# Reading Mutations in a Minibinder Against Aconitate Hydratase

The target is aconitate hydratase from Bacillales, possibly a single domain of it.

Target sequence: MIKAEQRQLVHQYLLLELAVKSVQHDYRFAEQFKMKIVFVPLMDALLKDLRQDYFNLKRQLSQQHIRVVGWHRVDEYFSDVQIATAGNDVVLRYANQALKTQVEKLVIRYLDK

Starting binder: MDFRDPNITLEDLVRRFGSVENLIDFVRRVEPEFPYDVEGIDKSDEKLLKALFRNAVELLRRQ

This is the structural model for those sequences.
Amino acid sequence: MIKAEQRQLVHQYLLLELAVKSVQHDYRFAEQFKMKIVFVPLMDALLKDLRQDYFNLKRQLSQQHIRVVGWHRVDEYFSDVQIATAGNDVVLRYANQALKTQVEKLVIRYLDK
Amino acid sequence: MDFRDPNITLEDLVRRFGSVENLIDFVRRVEPEFPYDVEGIDKSDEKLLKALFRNAVELLRRQ
């Protein structure tokens, strides 16, 4: 069973996990842009900031015996994530569109720093 | 209304709940410990809204 404050940390962690994966994937294409001298260092700085917060949260959750086991796509509308705890595992269900929107907003917030 | 009827339209749901916002509130309250995170969805996407509703009804049936 996850406490409310733990649920909020898990949510933040899941968004950071997805943001890192998405930005890292797109980073491979930044080397091909005409303005790569601008975009490559920008994406490097972004990834560094995202990863720092991601690993900090991973460590905090691990200290509370919380670990993200993995994602499972249910259908075109939903995905489930399995969370291991000291007790029983927990399954959280997310709307796929909500994940996409929230990850995009998260990355924008990091770019505005 | 039979909430499991696959022919239920968004118009039927809006009539029953009064608004799309009320429908979303119903979905969020069905399982408070594991709420759908629906922030940022397209509130005009009929197929998504119906999927959210059917999933919430199924969760209630299992409780």

Nothing here was made or tested; all structures and binding outcomes are computed predictions.

## 1. D42V

Problem: The backbone of binder loop residue Asp42 hydrogen-bonds to target Gln97. Is predicted binding weaker or stronger with D42V?

Solution: Weaker, so the starting design remains the current lead. No reliable binding arrangement emerges. Valine, hydrophobic and branched near the backbone, may suit this loop position poorly.

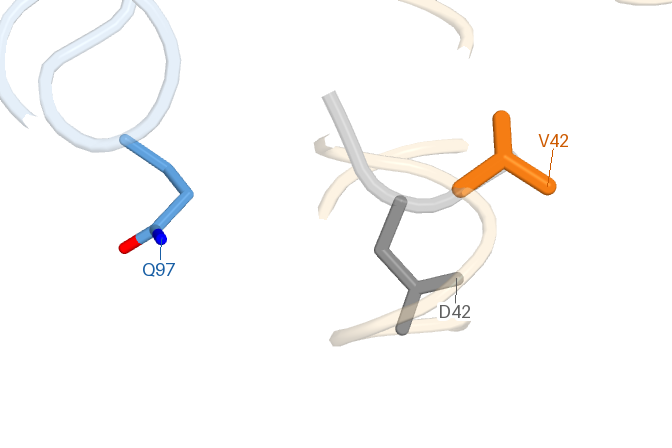
D42V beside target Gln97, with the old side chain gray, the new one orange and the target blue. Throughout, dashed lines are the polar contacts of just the one model drawn; the text counts only contacts that most of the models share.

## 2. D37N

Problem: Binder loop residue Asp37 rests against target Tyr94. Following D37N, how does modelled binding compare with the current lead's?

Solution: It is far better, and D37N is carried forward. Asn37 still meets Tyr94, hydrogen-bonds to the backbone of target Arg93 and pairs backbones with target Ala95. Binder Phe34 also reaches Tyr94. Removing the charge probably lets the loop settle along this target strand.

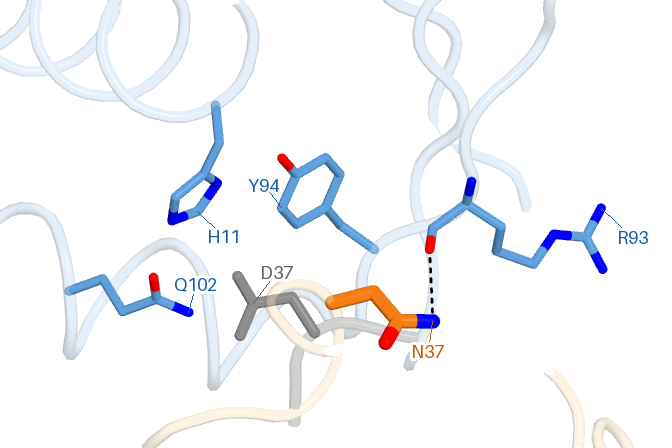
D37N among target His11, Arg93, Tyr94 and Gln102.

## 3. Y36F

Problem: Binder loop residue Tyr36 touches target Gln8 and His11, and its backbone hydrogen-bonds to Gln102. Could Y36F weaken the interaction?

Solution: Yes, it is predicted to. Those contacts persist, and binder Ala51 even gains target Phe78, so the contacts leave the cost of removing the hydroxyl unexplained.

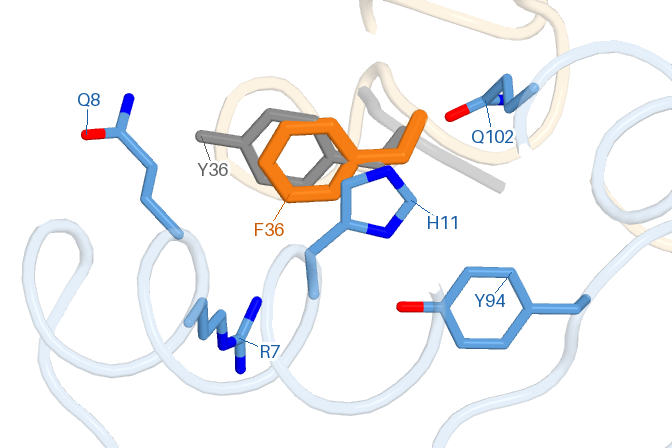
Y36F near target Gln8, His11 and Gln102.

## 4. Y36A

Problem: Y36A removes the binder ring lying against target Gln8 and His11. Is this variant predicted to improve on the current lead?

Solution: No, it is a step backward. Ala36 keeps His11 and the backbone bond to target Gln102 but loses Gln8, presumably because a methyl group cannot reach it.

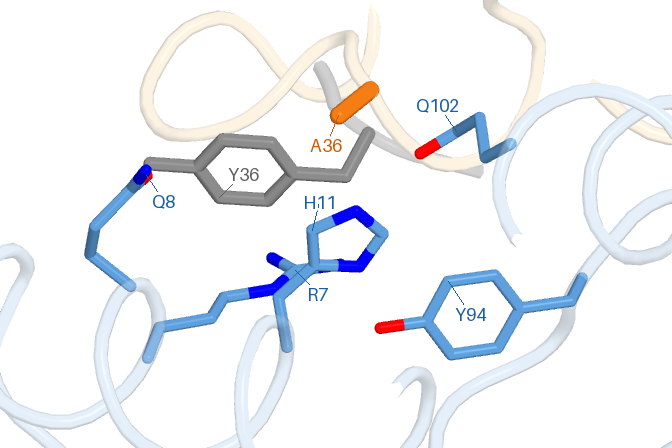
Y36A with target Gln8, His11 and Gln102.

## 5. Y36R

Problem: Y36R puts a positive charge where binder Tyr36 meets target Gln8 and His11. How does predicted binding shift, if at all?

Solution: Sharply downward. Arg36 retains the same partners as alanine did, while binder Phe34 loses target Tyr94. A flexible, charged side chain may disturb the neighboring loop more than simple shortening does.

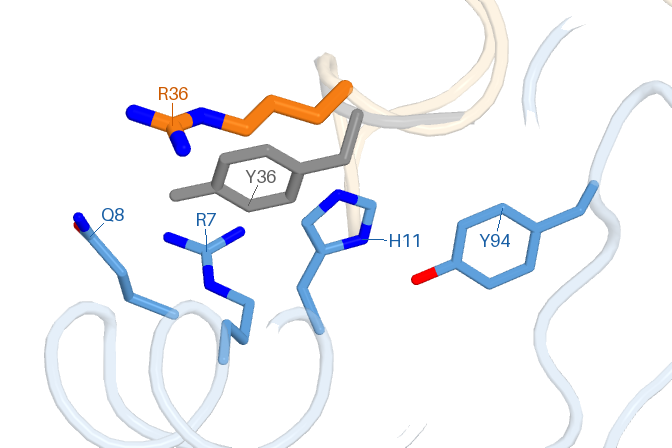
Y36R among target Arg7, Gln8, His11 and Tyr94.

## 6. E33F+D42K+L48F

Problem: In the binder, Glu33 forms a salt bridge with target Arg7, Asp42 bonds to Gln97, and Leu48 in helix 3 contacts Tyr77 and Gln97. Should E33F+D42K+L48F give tighter, looser or unchanged binding?

Solution: Much looser, by prediction, with no dependable placement on the target. Losing the salt bridge could contribute, but no single mutation can be blamed.

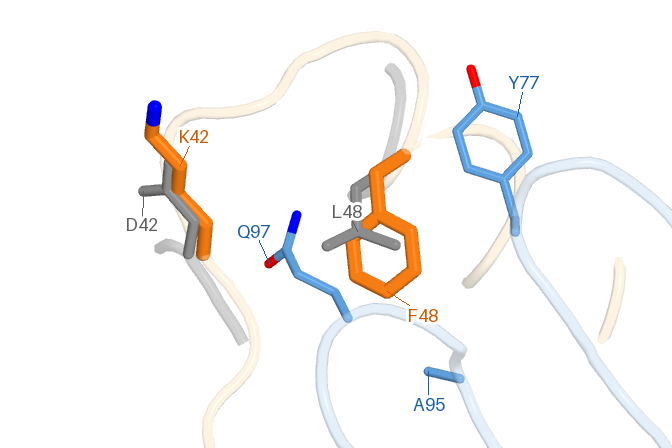
L48F and D42K near target Tyr77, Ala95 and Gln97.

## 7. E33P

Problem: Binder loop residue Glu33 lies against target Arg7, pairing opposite charges. Is binding expected to be weaker or stronger with E33P?

Solution: Weaker. Pro33 holds Arg7 only through a backbone hydrogen bond, apparently a poor substitute for the salt bridge and side-chain packing.

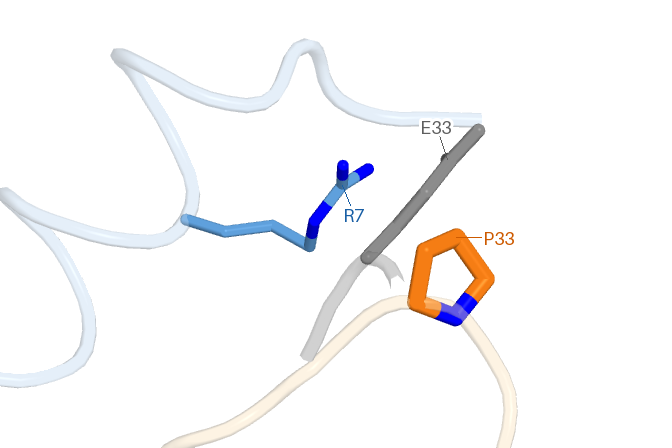
E33P beside target Arg7.

## 8. L48Y

Problem: Binder Leu48 sits against target Tyr77 and Gln97. Following L48Y, how does the binder compare with the current lead?

Solution: It is predicted to bind worse. Yet Tyr48 keeps both partners, touches target Ala95 and hydrogen-bonds to the backbones of Tyr77, Asn96 and Gln97. Binder Ile41 also gains Ala95, while binder Phe34 loses target Arg7. The larger ring may shift the fit, though the contacts offer no clear explanation.

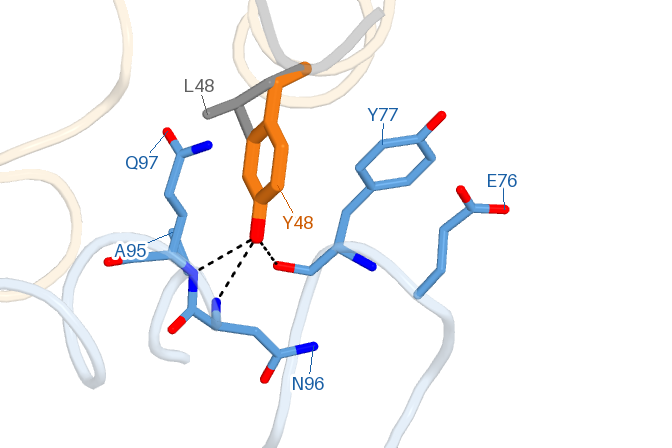
L48Y among target Tyr77, Ala95, Asn96 and Gln97.

## 9. V38A

Problem: Binder loop residue Val38 only grazes target Ala98. Could V38A weaken the interaction?

Solution: Yes, modelled binding weakens. Ala38 brushes target Ala95 and Ala98, and binder Asn37 and Ala51 gain packing with Arg93 and Phe78, respectively. However, binder Phe34 loses target Arg7, Leu92 and Tyr94, suggesting that valine supports the loop's shape.

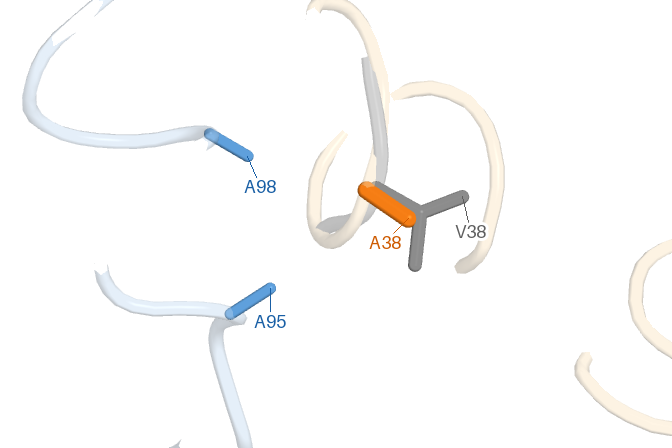
V38A beside target Ala95 and Ala98.

## 10. E39V+G40E+L52I

Problem: The backbones of binder loop residues Glu39 and Gly40 hydrogen-bond to target Gln102 and Thr101, respectively, and Leu52 in helix 3 meets target Phe78. Is E39V+G40E+L52I a predicted improvement?

Solution: No, it is a large step backward, and the binder's position becomes uncertain. The loop may need glycine's flexibility, although the three effects cannot be separated.

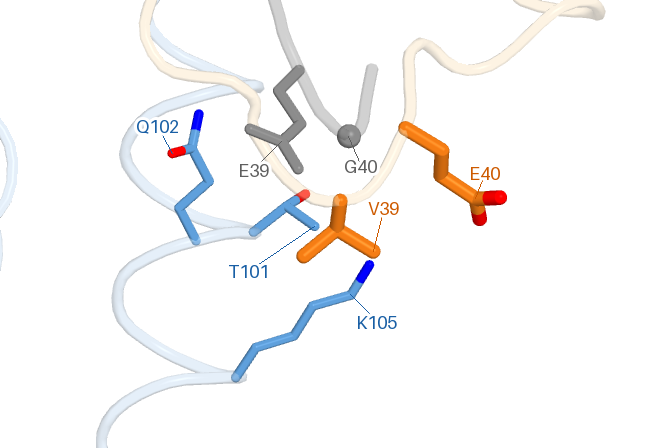
E39V and G40E overlaid on the current lead's pose, near target Thr101, Gln102 and Lys105.

## 11. D42H

Problem: Binder Asp42 engages target Gln97 through its backbone. How does predicted binding shift, if at all, with D42H?

Solution: It hardly shifts, and the current lead keeps Asp42. His42 both hydrogen-bonds to Gln97 and leans against it. This position seems to tolerate a polar replacement better than valine.

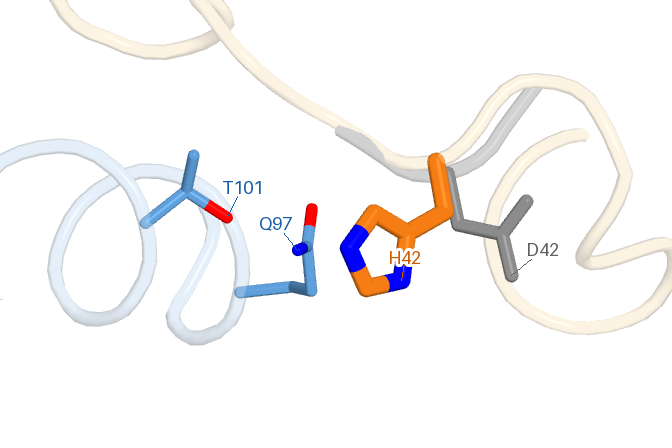
D42H near target Gln97 and Thr101.

## 12. F34L

Problem: Binder loop residue Phe34 contacts target Arg7, Leu92 and Tyr94. What is the computed verdict on F34L: tighter, looser or the same?

Solution: Far looser. Leu34 makes only glancing contact with target Arg93. Leucine is also hydrophobic, but probably lacks the reach and flat face needed to cover this patch.

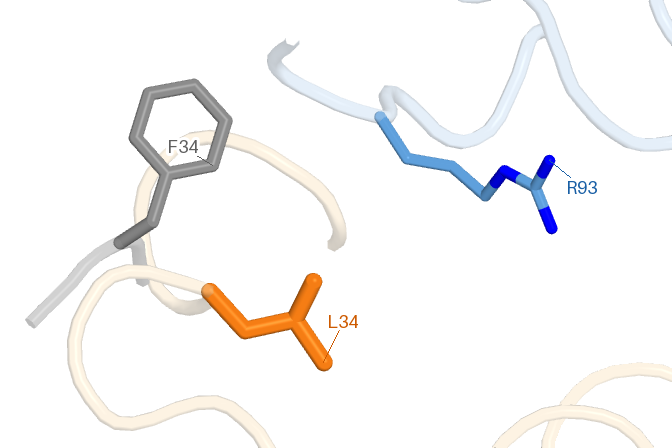
F34L beside target Arg93, with the old binder overlaid on the new pose.

## 13. N37G

Problem: Binder Asn37 touches target Tyr94 and bonds to the backbones of Arg93 and Ala95. Is predicted binding weaker or stronger with N37G?

Solution: Stronger, making this variant the current lead. Gly37 keeps only the backbone pairing with Ala95, and binder Phe34 loses target Arg7. The contacts do not explain the gain; perhaps glycine lets the backbones pair with less strain.

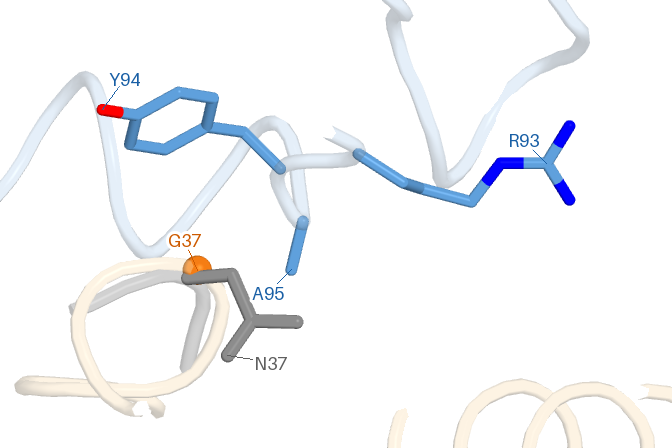
N37G alongside target Arg93, Tyr94 and Ala95.

## 14. D45E

Problem: Binder loop residue Asp45 lightly brushes target Gln97. Following D45E, how does modelled binding compare with the current lead's?

Solution: It is worse. Glu45 finds no lasting partner on the target, and binder Asp42 loses its backbone bond to Gln97. The charge is unchanged, so the added length may be unsettling the loop.

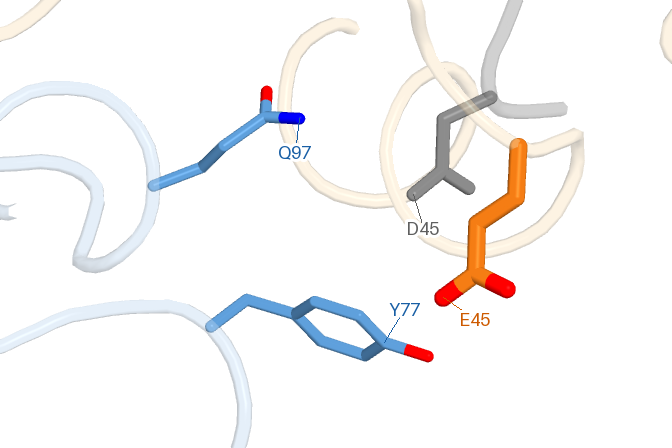
D45E near target Tyr77 and Gln97.

## 15. Y36N+G40S+L48S

Problem: Binder Tyr36 contacts target Gln8, His11 and Gln102, while binder Gly40 bonds to Thr101 and binder Leu48 touches Gln97. Could Y36N+G40S+L48S weaken the interaction?

Solution: Yes, the predicted loss is large, and no convincing complex emerges. Trading two bulky side chains for small polar ones while restricting a glycine position plausibly costs both packing and flexibility.

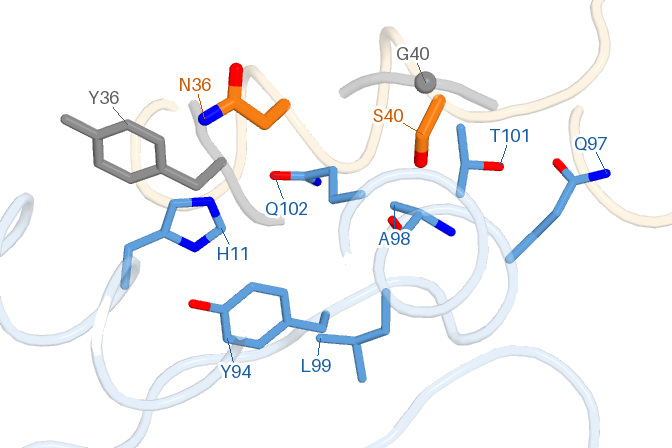
Y36N and G40S overlaid on the current lead's pose, near target His11, Tyr94, Thr101 and Gln102.

## 16. Y36I+G37F+E39K

Problem: Binder Tyr36 lies against target Gln8 and His11, and its backbone, like Glu39's, bonds to target Gln102. Binder Gly37 pairs with Ala95. Is Y36I+G37F+E39K predicted to improve on the current lead?

Solution: Yes, and all three mutations are carried forward. Ile36 now meets target Phe78 and Arg93. Phe37 contacts target His11, Tyr94, Ala98 and Gln102 and pairs backbones with Arg93 and Ala95, while Lys39 rests on Gln102. Binder Phe34 trades Tyr94 for Val90, binder Asp45 hydrogen-bonds to Gln97, and binder Ala51 reaches Phe78. The loop appears to rearrange so that Phe37 inherits the aromatic role beside His11, which may explain why Tyr36 can now be replaced.

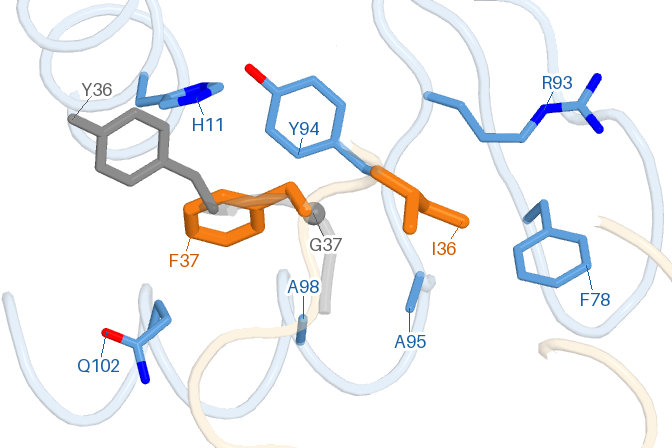
G37F and Y36I among target His11, Phe78, Arg93, Tyr94 and Gln102.

## 17. F37G

Problem: Binder Phe37 nestles among target His11, Tyr94, Ala98 and Gln102. How does predicted binding shift, if at all, with F37G?

Solution: Downward. Gly37 preserves the backbone bonds to target Arg93 and Ala95, and binder Pro35 adds one to Arg7, but the ring's packing disappears. This isolated reversal suggests that the ring itself contributes to the preceding gain.

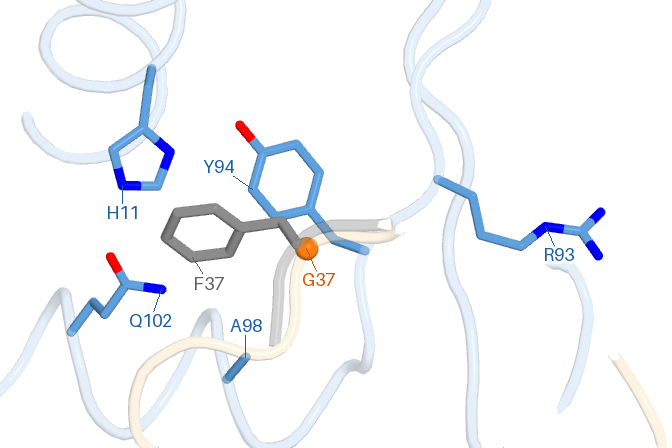
F37G among target His11, Tyr94, Ala98 and Gln102.

## 18. E33Q+D42N+L48I

Problem: Binder Glu33 now touches target Met1 and bonds through its backbone to Arg7. Binder Asp42 bonds to Gln97, and binder Leu48 meets Tyr77 and Gln97. Is computed binding tighter, looser or the same with E33Q+D42N+L48I?

Solution: Looser. Gln33 and Asn42 preserve their predecessors' contacts, but Ile48 keeps only Tyr77. Either the altered branching or the loss of two negative charges could be responsible.

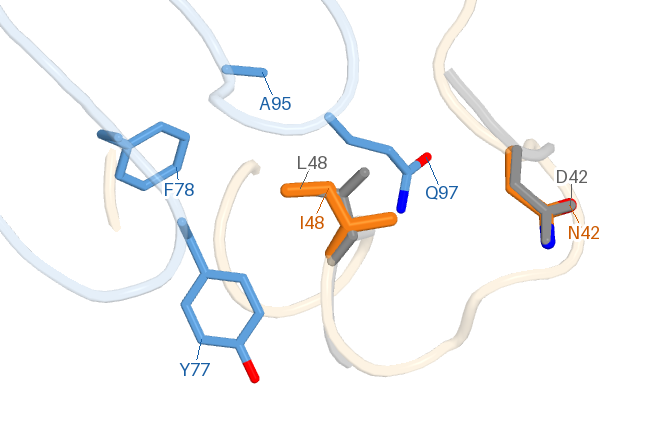
L48I and D42N near target Tyr77, Phe78, Ala95 and Gln97.

## What the predictions favor

The best design is variant 16, which carries Y36I+G37F+E39K on top of the earlier changes at position 37, or Y36I+D37F+E39K overall. It is predicted to bind far better than the start, with a confidently modelled interface.

Final binder: MDFRDPNITLEDLVRRFGSVENLIDFVRRVEPEFPIFVKGIDKSDEKLLKALFRNAVELLRRQ

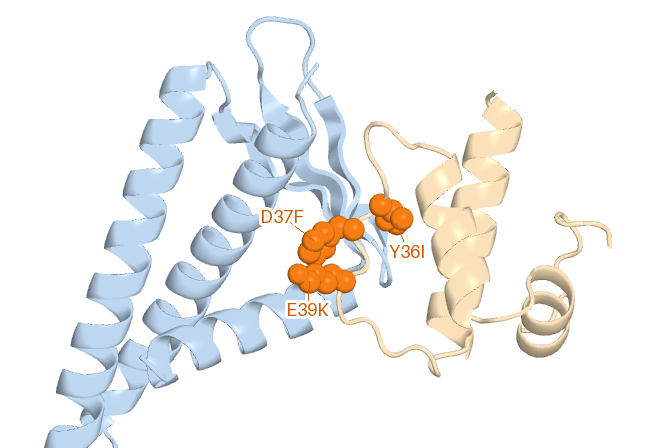
The final complex, with the target pale blue, the binder pale orange and side chains that differ from the start as orange spheres.

The predictions favor a binder loop that pairs its backbone with target Arg93 and Ala95. Binder position 37 does best uncharged, ideally as phenylalanine reaching target His11 and Tyr94. Nearby, they favor an aromatic ring at 34 and valine at 38. Position 36 prefers tyrosine among the single changes tried, although isoleucine works alongside Phe37 and Lys39.

Farther along, binder Gly40 hydrogen-bonds to target Thr101, and polar residues at 42 and 45 engage target Gln97. In helix 3, binder Lys47, Leu48, Ala51, Leu52 and Asn55 cover the rings of target Tyr77 and Phe78, with leucine preferred at 48.

The predictions argue against aspartate at 37, proline at 33, leucine at 34, arginine at 36, valine at 42 and glutamate at 45. They also disfavor tyrosine at 48, where extra hydrogen bonds do not add up to a better fit.